# Mutating a two-helix minibinder against a Vibrio DUF723 protein

The target, a DUF723 domain-containing protein from Vibrio (possibly just one domain of it): MTILDSDSVGIKKSVNKINSTKKAAKEYFIQQATVKFNGRYDYQYIDYDNNRTPVIIVCPVHGQFEQTPSGHLRSKTGCARCSFSHRSDENRYTKEYFLVQAKKKFGDKFGYQDVDYKGMKYPVSIHCLIHGKFTATPSNHIRSKFGCLQCARDYTKHYLR

The starting design, a 63-residue minibinder: MSEEERERLKKILAEIIEELIEIQEIIQKMQEKASKKDRKKLDKLYDKVFKLHEELLDILLNV

The two are predicted to dock like this:
């Protein structure tokens, strides 16, 4: 009796669990994305249609964004904003980097003792030794010719007389 | 370029730069009072004026 049994015959209902192509594809996508990104992202809001139709994914840092399931799985970090602010960028543009660049460009013309550094694009309080306290982003400060607006005004006064 | 033309250019640039500085100061005052939703627009406007101001300063320094 080569074909015994049985039991397994009628129980192939597990094959029938896949009644909905979209449901199975959604679950597969979530499984793969969760494994790739170590459970980082929230997929509770996806309205899954296919691999090429954008869905809503939630980044724990940057909030909701739209991406195709295939695009998400092919991406390196899973979130474009995270890719831009990748760890290497955060390690490179530190408070110490800002202070070194500012000191190199302006010497002792400015005081940075009140700087609450939150990134190159977030305003900080800087002290001009001549003109007092002012606000600028670290990026704009080190890209400016004179470091503060009043220093720039003093320079241009020479030509306005 | 003649010396007279160069000096005239320097004066024009300085006048424009002074106006841009005044605009930047006005934008900063508006940023202090702005709601969070308006602040984003003001930040973008400040950055545009900042870029123009610094480009004109660079030109003035090299004329």

The site centered on a helical stretch of the target running from L149 to L160. It offered nonpolar surface at L149, A152, Y155 and Y159, alongside the positively charged R153 and K157. The binder's first helix lay along this stretch, while its second also reached the target's N140, R143 and the loop of S144, K145 and F146.

Every structure and change in binding described here came from a computer model's assessment of predicted interfaces, and none was measured. Each design was built on the running best and compared with it.

## E18->M

In the binder's first helix, E18 lay against the target's L160 and formed a salt bridge with R153. With methionine there, predicted affinity rose, and the design became the running best.

M18 gave up the salt bridge and the L160 contact but rested on R153, T156 and K157. Arginine and lysine have long hydrocarbon stems beneath their charged tips, and covering these was probably worth more than an exposed ion pair.

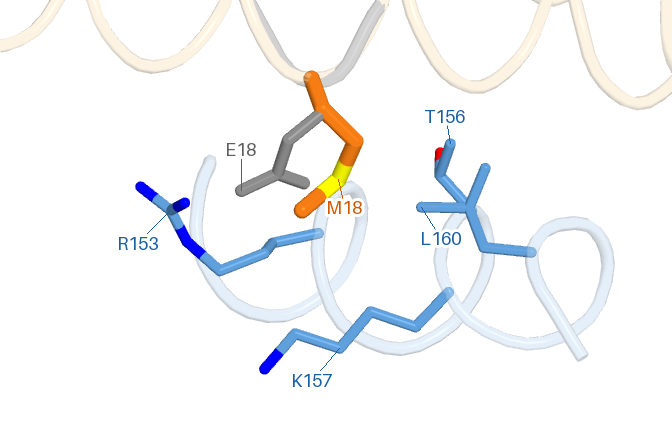
E18->M beside the target's R153, T156, K157 and L160, with the old side chain in gray, the new one in orange and target residues in blue. Here and below, any dashes link polar atoms that lie close in one sampled model; the text follows the consensus of the predictions, so the two can differ.

## K10->R + L61->S

The binder's K10, in the first helix, leaned on the target's Y159, while L61, near the end of the second, touched K145 and Y155. Changing both raised predicted affinity, and the pair joined the running best.

R10 stayed on Y159, S61 only grazed its neighbors, and the binder's L57 gained contact with Y155. Arginine's flat, charged tip may suit the tyrosine ring, or serine may have made room for L57. Neither mutation was tested alone.

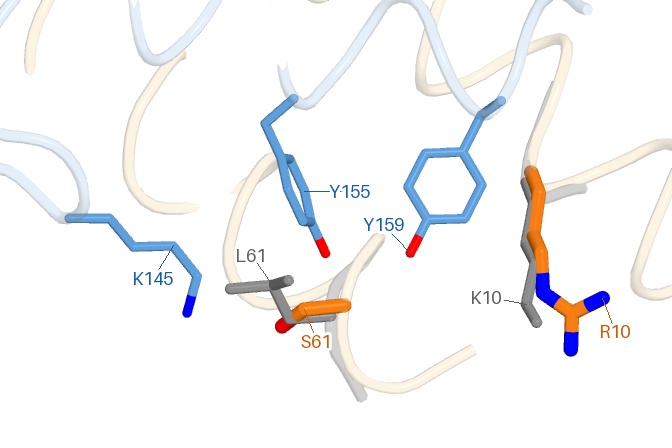
K10->R and L61->S, with the target's K145, Y155 and Y159.

## K11->R + I21->L

The binder's K11 only brushed Y159 and L160, whereas I21 sat against the target's L149, A152 and R153. Predicted affinity held steady, and neither mutation was kept.

Both new residues repeated the old contacts, as might be expected when charge and size change so little.

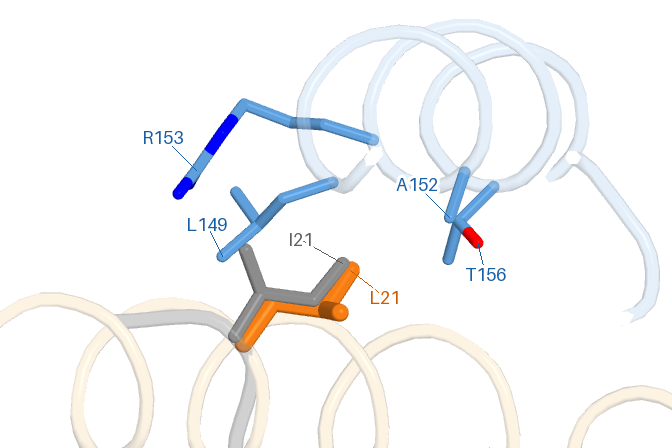
I21->L among the target's L149, A152, R153 and T156.

## H53->W

H53, in the binder's second helix, was just within reach of the target's L149 and A152. Tryptophan made predicted affinity fall.

W53 did settle against both, but the binder's Q24 left L149, and Q28 lost its hydrogen bond to the backbone of the target's T135. The large ring may have gained its contacts by crowding the first helix.

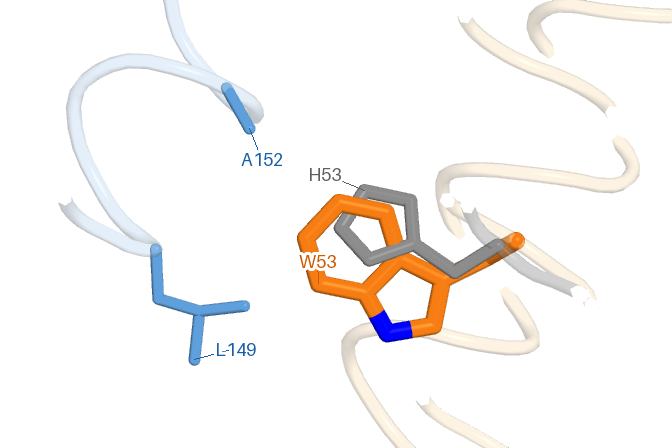
H53->W near the target's L149 and A152.

## R10->W

The binder's R10 rested on the target's Y159. With tryptophan in its place, predicted affinity fell sharply.

W10 hardly reached the tyrosine, and the binder's L57 came away from Y155. Two aromatic rings might seem natural partners, but a long, flexible, positive side chain apparently fitted better.

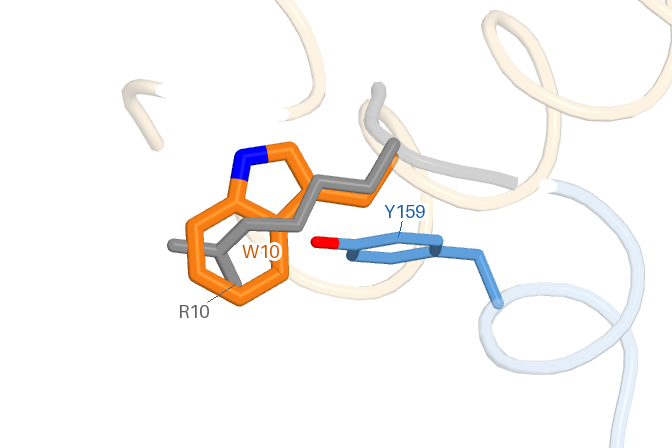
R10->W and the target's Y159.

## I17->V

Midway along the binder's first helix, I17 pressed on the target's T156. Shortening it to valine left predicted affinity about the same, so isoleucine stayed.

V17 still met T156, suggesting that isoleucine's extra carbon contributed little.

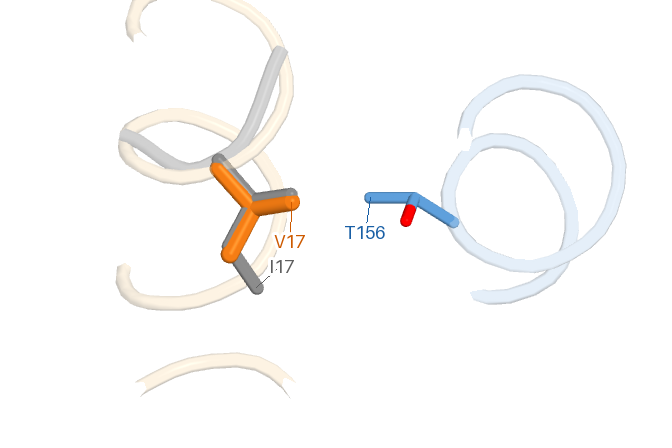
I17->V against the target's T156.

## Q24->R

The binder's Q24 lay on the target's L149. Arginine brought no real change in predicted affinity and was not retained.

R24 covered the same leucine, probably with the hydrocarbon stem that both side chains share. A new salt bridge between the binder's E22 and R153 came with no evident benefit.

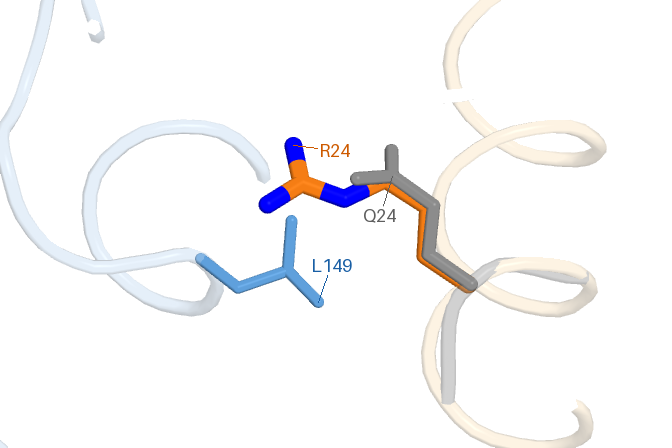
Q24->R by the target's L149, with the old binder laid onto the new pose.

## E54->Y

From the binder's second helix, E54 touched the target's S144 and hydrogen-bonded to the backbone of K145. Predicted affinity dropped with tyrosine there.

Y54 lay against both loop residues but made no such bond, and the one from Q28 to T135 also disappeared. A carboxylate is a good partner for a backbone NH, and ring packing seemingly could not replace it.

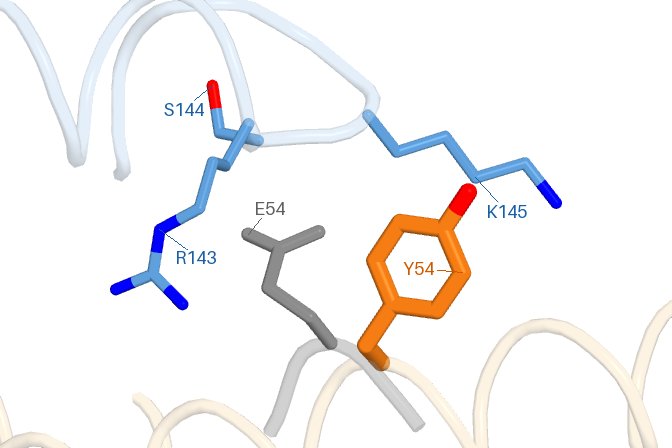
E54->Y at the target's R143, S144 and K145.

## A14->Y + L60->S

The binder's small A14 faced the target's L160, and L60, on the other helix, contacted Y159. The double mutation produced a large fall in predicted affinity.

Y14 reached T156, L160 and R161, but S60 and R10 both shifted from Y159 to L160, and L57 lost Y155. The bulky ring may have displaced the target's helix, or serine may have removed needed nonpolar cover. The two effects could not be separated.

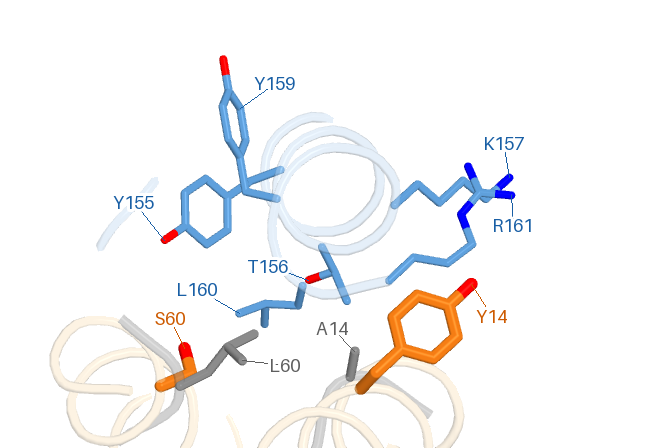
A14->Y and L60->S, with the target's Y155, T156, K157, Y159, L160 and R161.

## E22->R

E22, in the binder's first helix, had no lasting contact with the target. Reversing its charge barely moved predicted affinity, and glutamate remained.

R22 found no partner either, so this position probably sat too far out to matter much.

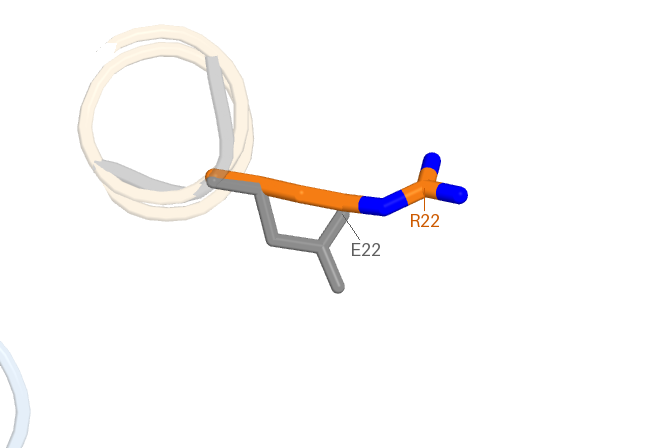
E22->R, with the old binder laid onto the new pose and no target residue close enough to draw.

## L60->F

This time the binder's L60, which rested on Y159, was changed alone. Predicted affinity fell steeply.

F60 touched both Y155 and Y159, but the binder's L57 lost its hold on Y155. The ring may have intruded on space that L57 used better.

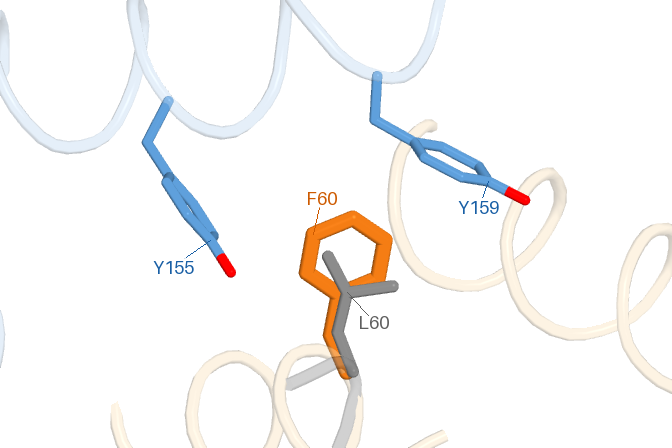
L60->F beside the target's Y155 and Y159, with the old binder laid onto the new pose.

## M18->N + I21->W

The binder's M18 covered R153, T156 and K157, and one turn along, I21 met L149, A152 and R153. Replacing both lowered predicted affinity.

N18 hydrogen-bonded to R153 and W21 to the backbone of L149, but they no longer covered T156, K157 or A152. The binder's E25 also lost its hydrogen bond to Q150 and its salt bridge to R153. The new bonds probably could not repay those losses, though either mutation could have been responsible.

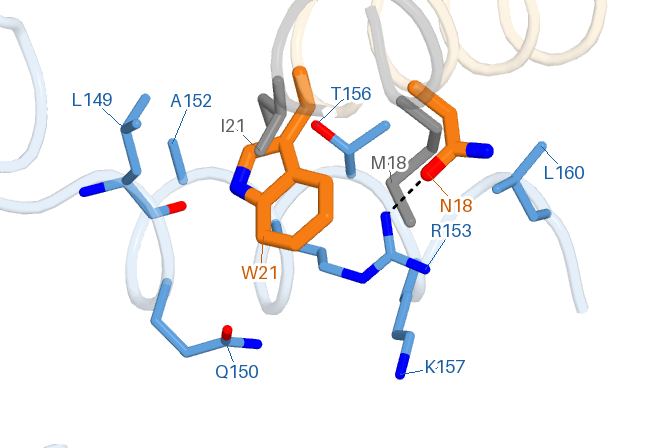
M18->N and I21->W, with the target's L149, Q150, A152, R153, T156, K157 and L160.

## D58->W

In the running best, the second helix's D58 only skimmed the target's K145. Predicted affinity was essentially unchanged by tryptophan, which was set aside.

W58 made no stable contact, suggesting that this spot had room for bulk but nothing for it to bury.

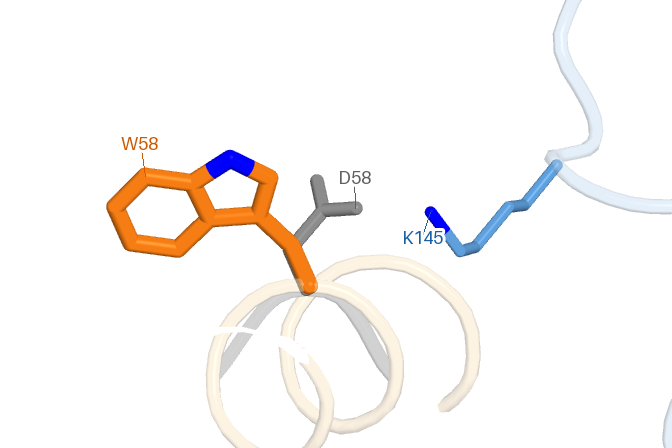
D58->W near the target's K145.

## R10->F + Q28->N

At opposite ends of the first helix's binding face, R10 touched the target's Y159 and Q28 hydrogen-bonded to the backbone of T135. Together, the mutations sent predicted affinity far down.

The shorter N28 lost that bond. F10 scarcely met Y159, and L57 slipped off Y155, just as with W10. That echo pointed to the ring at position 10, although N28 may have contributed.

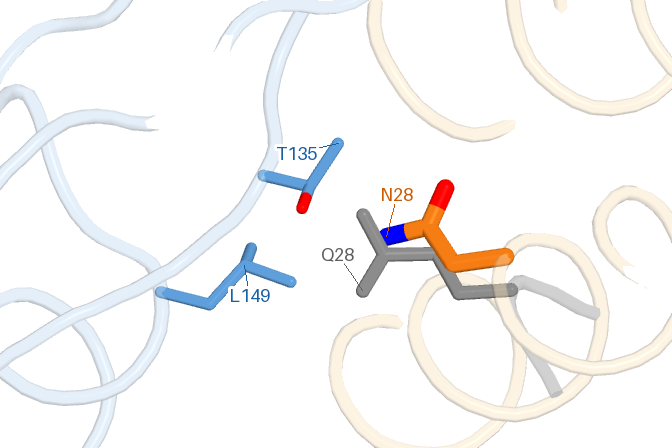
Q28->N, with the target's T135 and L149.

## I21->M + E54->D

The binder's I21 nestled against L149, A152 and R153, while E54 touched S144 and bonded to the K145 backbone. A large drop in predicted affinity followed these mutations.

M21 kept the same partners, and D54 kept the bond but lost S144. The binder's Q24 also left L149, and E25 lost its bond to Q150. Aspartate's shorter reach may have strained the fit, but the contacts did not fully explain so large a fall or identify its source.

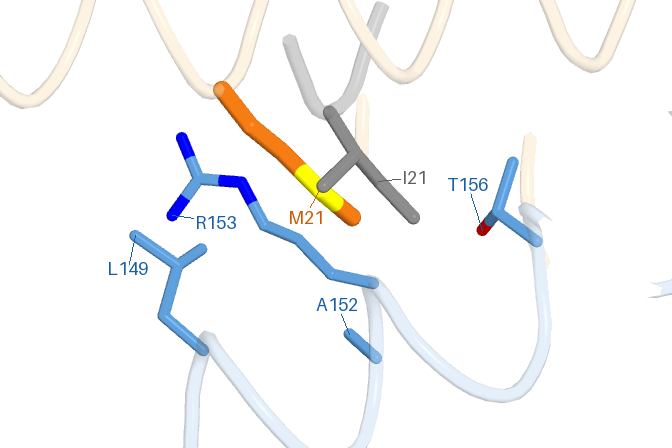
I21->M among the target's L149, A152, R153 and T156.

## I17->T

The binder's I17, on the target's T156, next became threonine. Predicted affinity fell.

T17 still touched T156. Threonine is nearly the shape of valine, which was tolerated, but has a hydroxyl in place of a methyl. The likely cost was placing a polar group where the interface favored a nonpolar one.

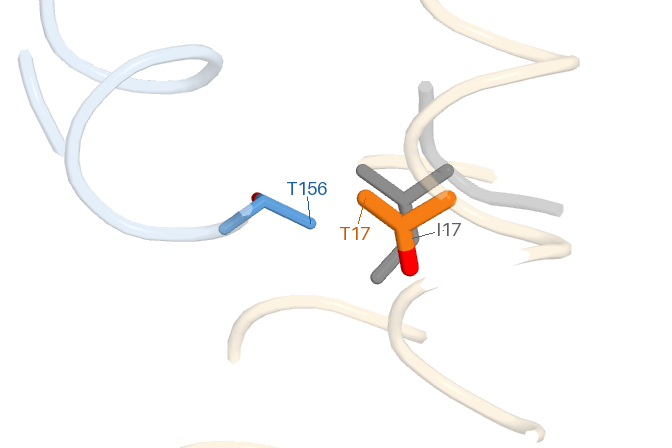
I17->T against the target's T156.

## H53->T

The binder's H53 made only glancing contact with L149 and A152. With threonine, predicted affinity rose, giving a new running best.

T53 had no consistent target contact, while the binder's E25 gained one with L149. That contact had also appeared in designs that did not improve, so it was an incomplete explanation. Given the fall with tryptophan, a smaller residue may simply have let the helices settle more comfortably.

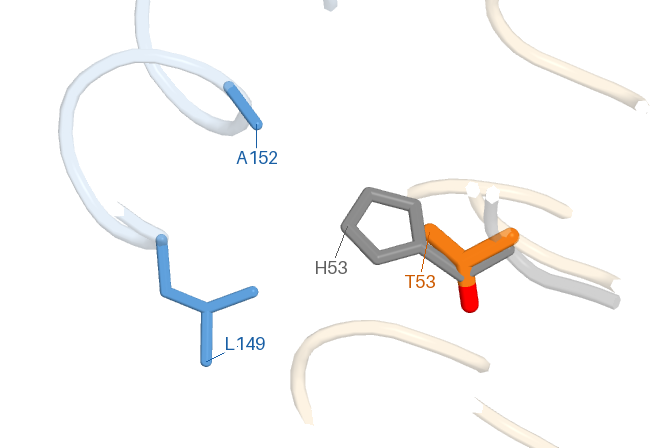
H53->T near the target's L149 and A152.

## D58->E

In the new running best, the binder's D58 formed a salt bridge with the target's K145. Lengthening it to glutamate left predicted affinity level, and aspartate was retained.

E58 made the same bridge, presumably because the flexible lysine could accommodate either length.

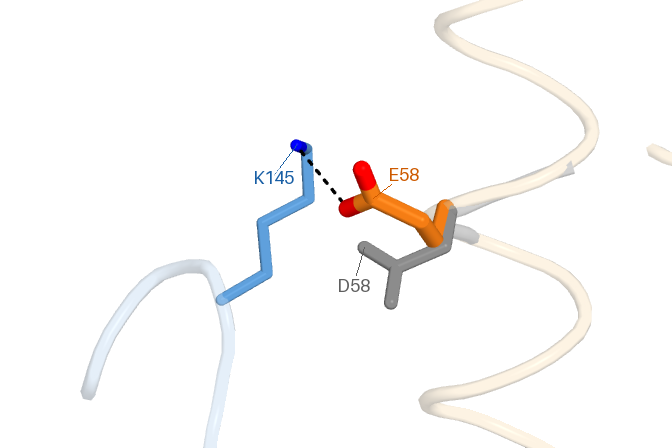
D58->E and the target's K145.

## The final design

The best design overall carried K10->R + E18->M + H53->T + L61->S: MSEEERERLRKILAEIIMELIEIQEIIQKMQEKASKKDRKKLDKLYDKVFKLTEELLDILSNV

Its predicted affinity was far higher than the starting design's, and its interface was modelled with confidence.

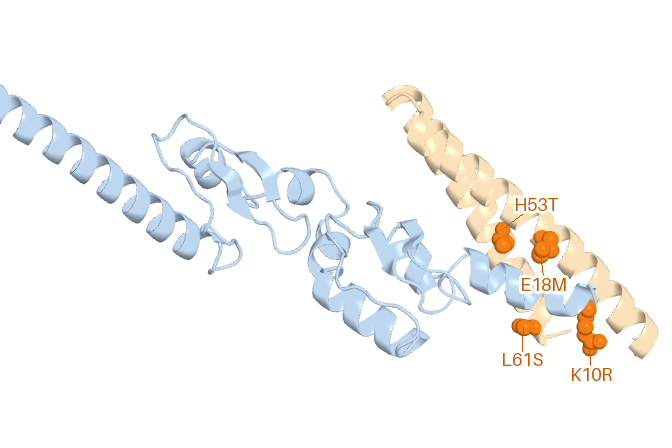
The final complex, with the target in pale blue, the binder in pale orange and the side chains that differ from the start as orange spheres.

## What this target wants from a binder

The predictions favored nonpolar cover along the target's L149 to L160 helix. On the binder, that meant methionine at 18 across R153, T156 and K157, isoleucine or valine at 17, and isoleucine or leucine at 21. Alanine at 14 met L160, arginine at 10 and leucine at 60 met Y159, and L57 lay on F146 and Y155. That last contact with Y155 vanished in most of the designs with the steepest predicted falls.

Toward the loop, F50 covered N140, R143 and S144, though it was never varied. The favored design kept glutamate at 54 for the K145 backbone and at 25 for Q150 and R153, with a small serine at 61. Position 53 did best with threonine, while 22, 24 and 58 tolerated the changes tried.

The predictions argued against the aromatic replacements tried at 10, 53, 54 and 60, and against polar threonine at 17. Bulk at 14 or 21 and a shorter acid at 54 were also suspect, though tested only in pairs. Overall, they favored side chains that fitted without disturbing their neighbors' contacts.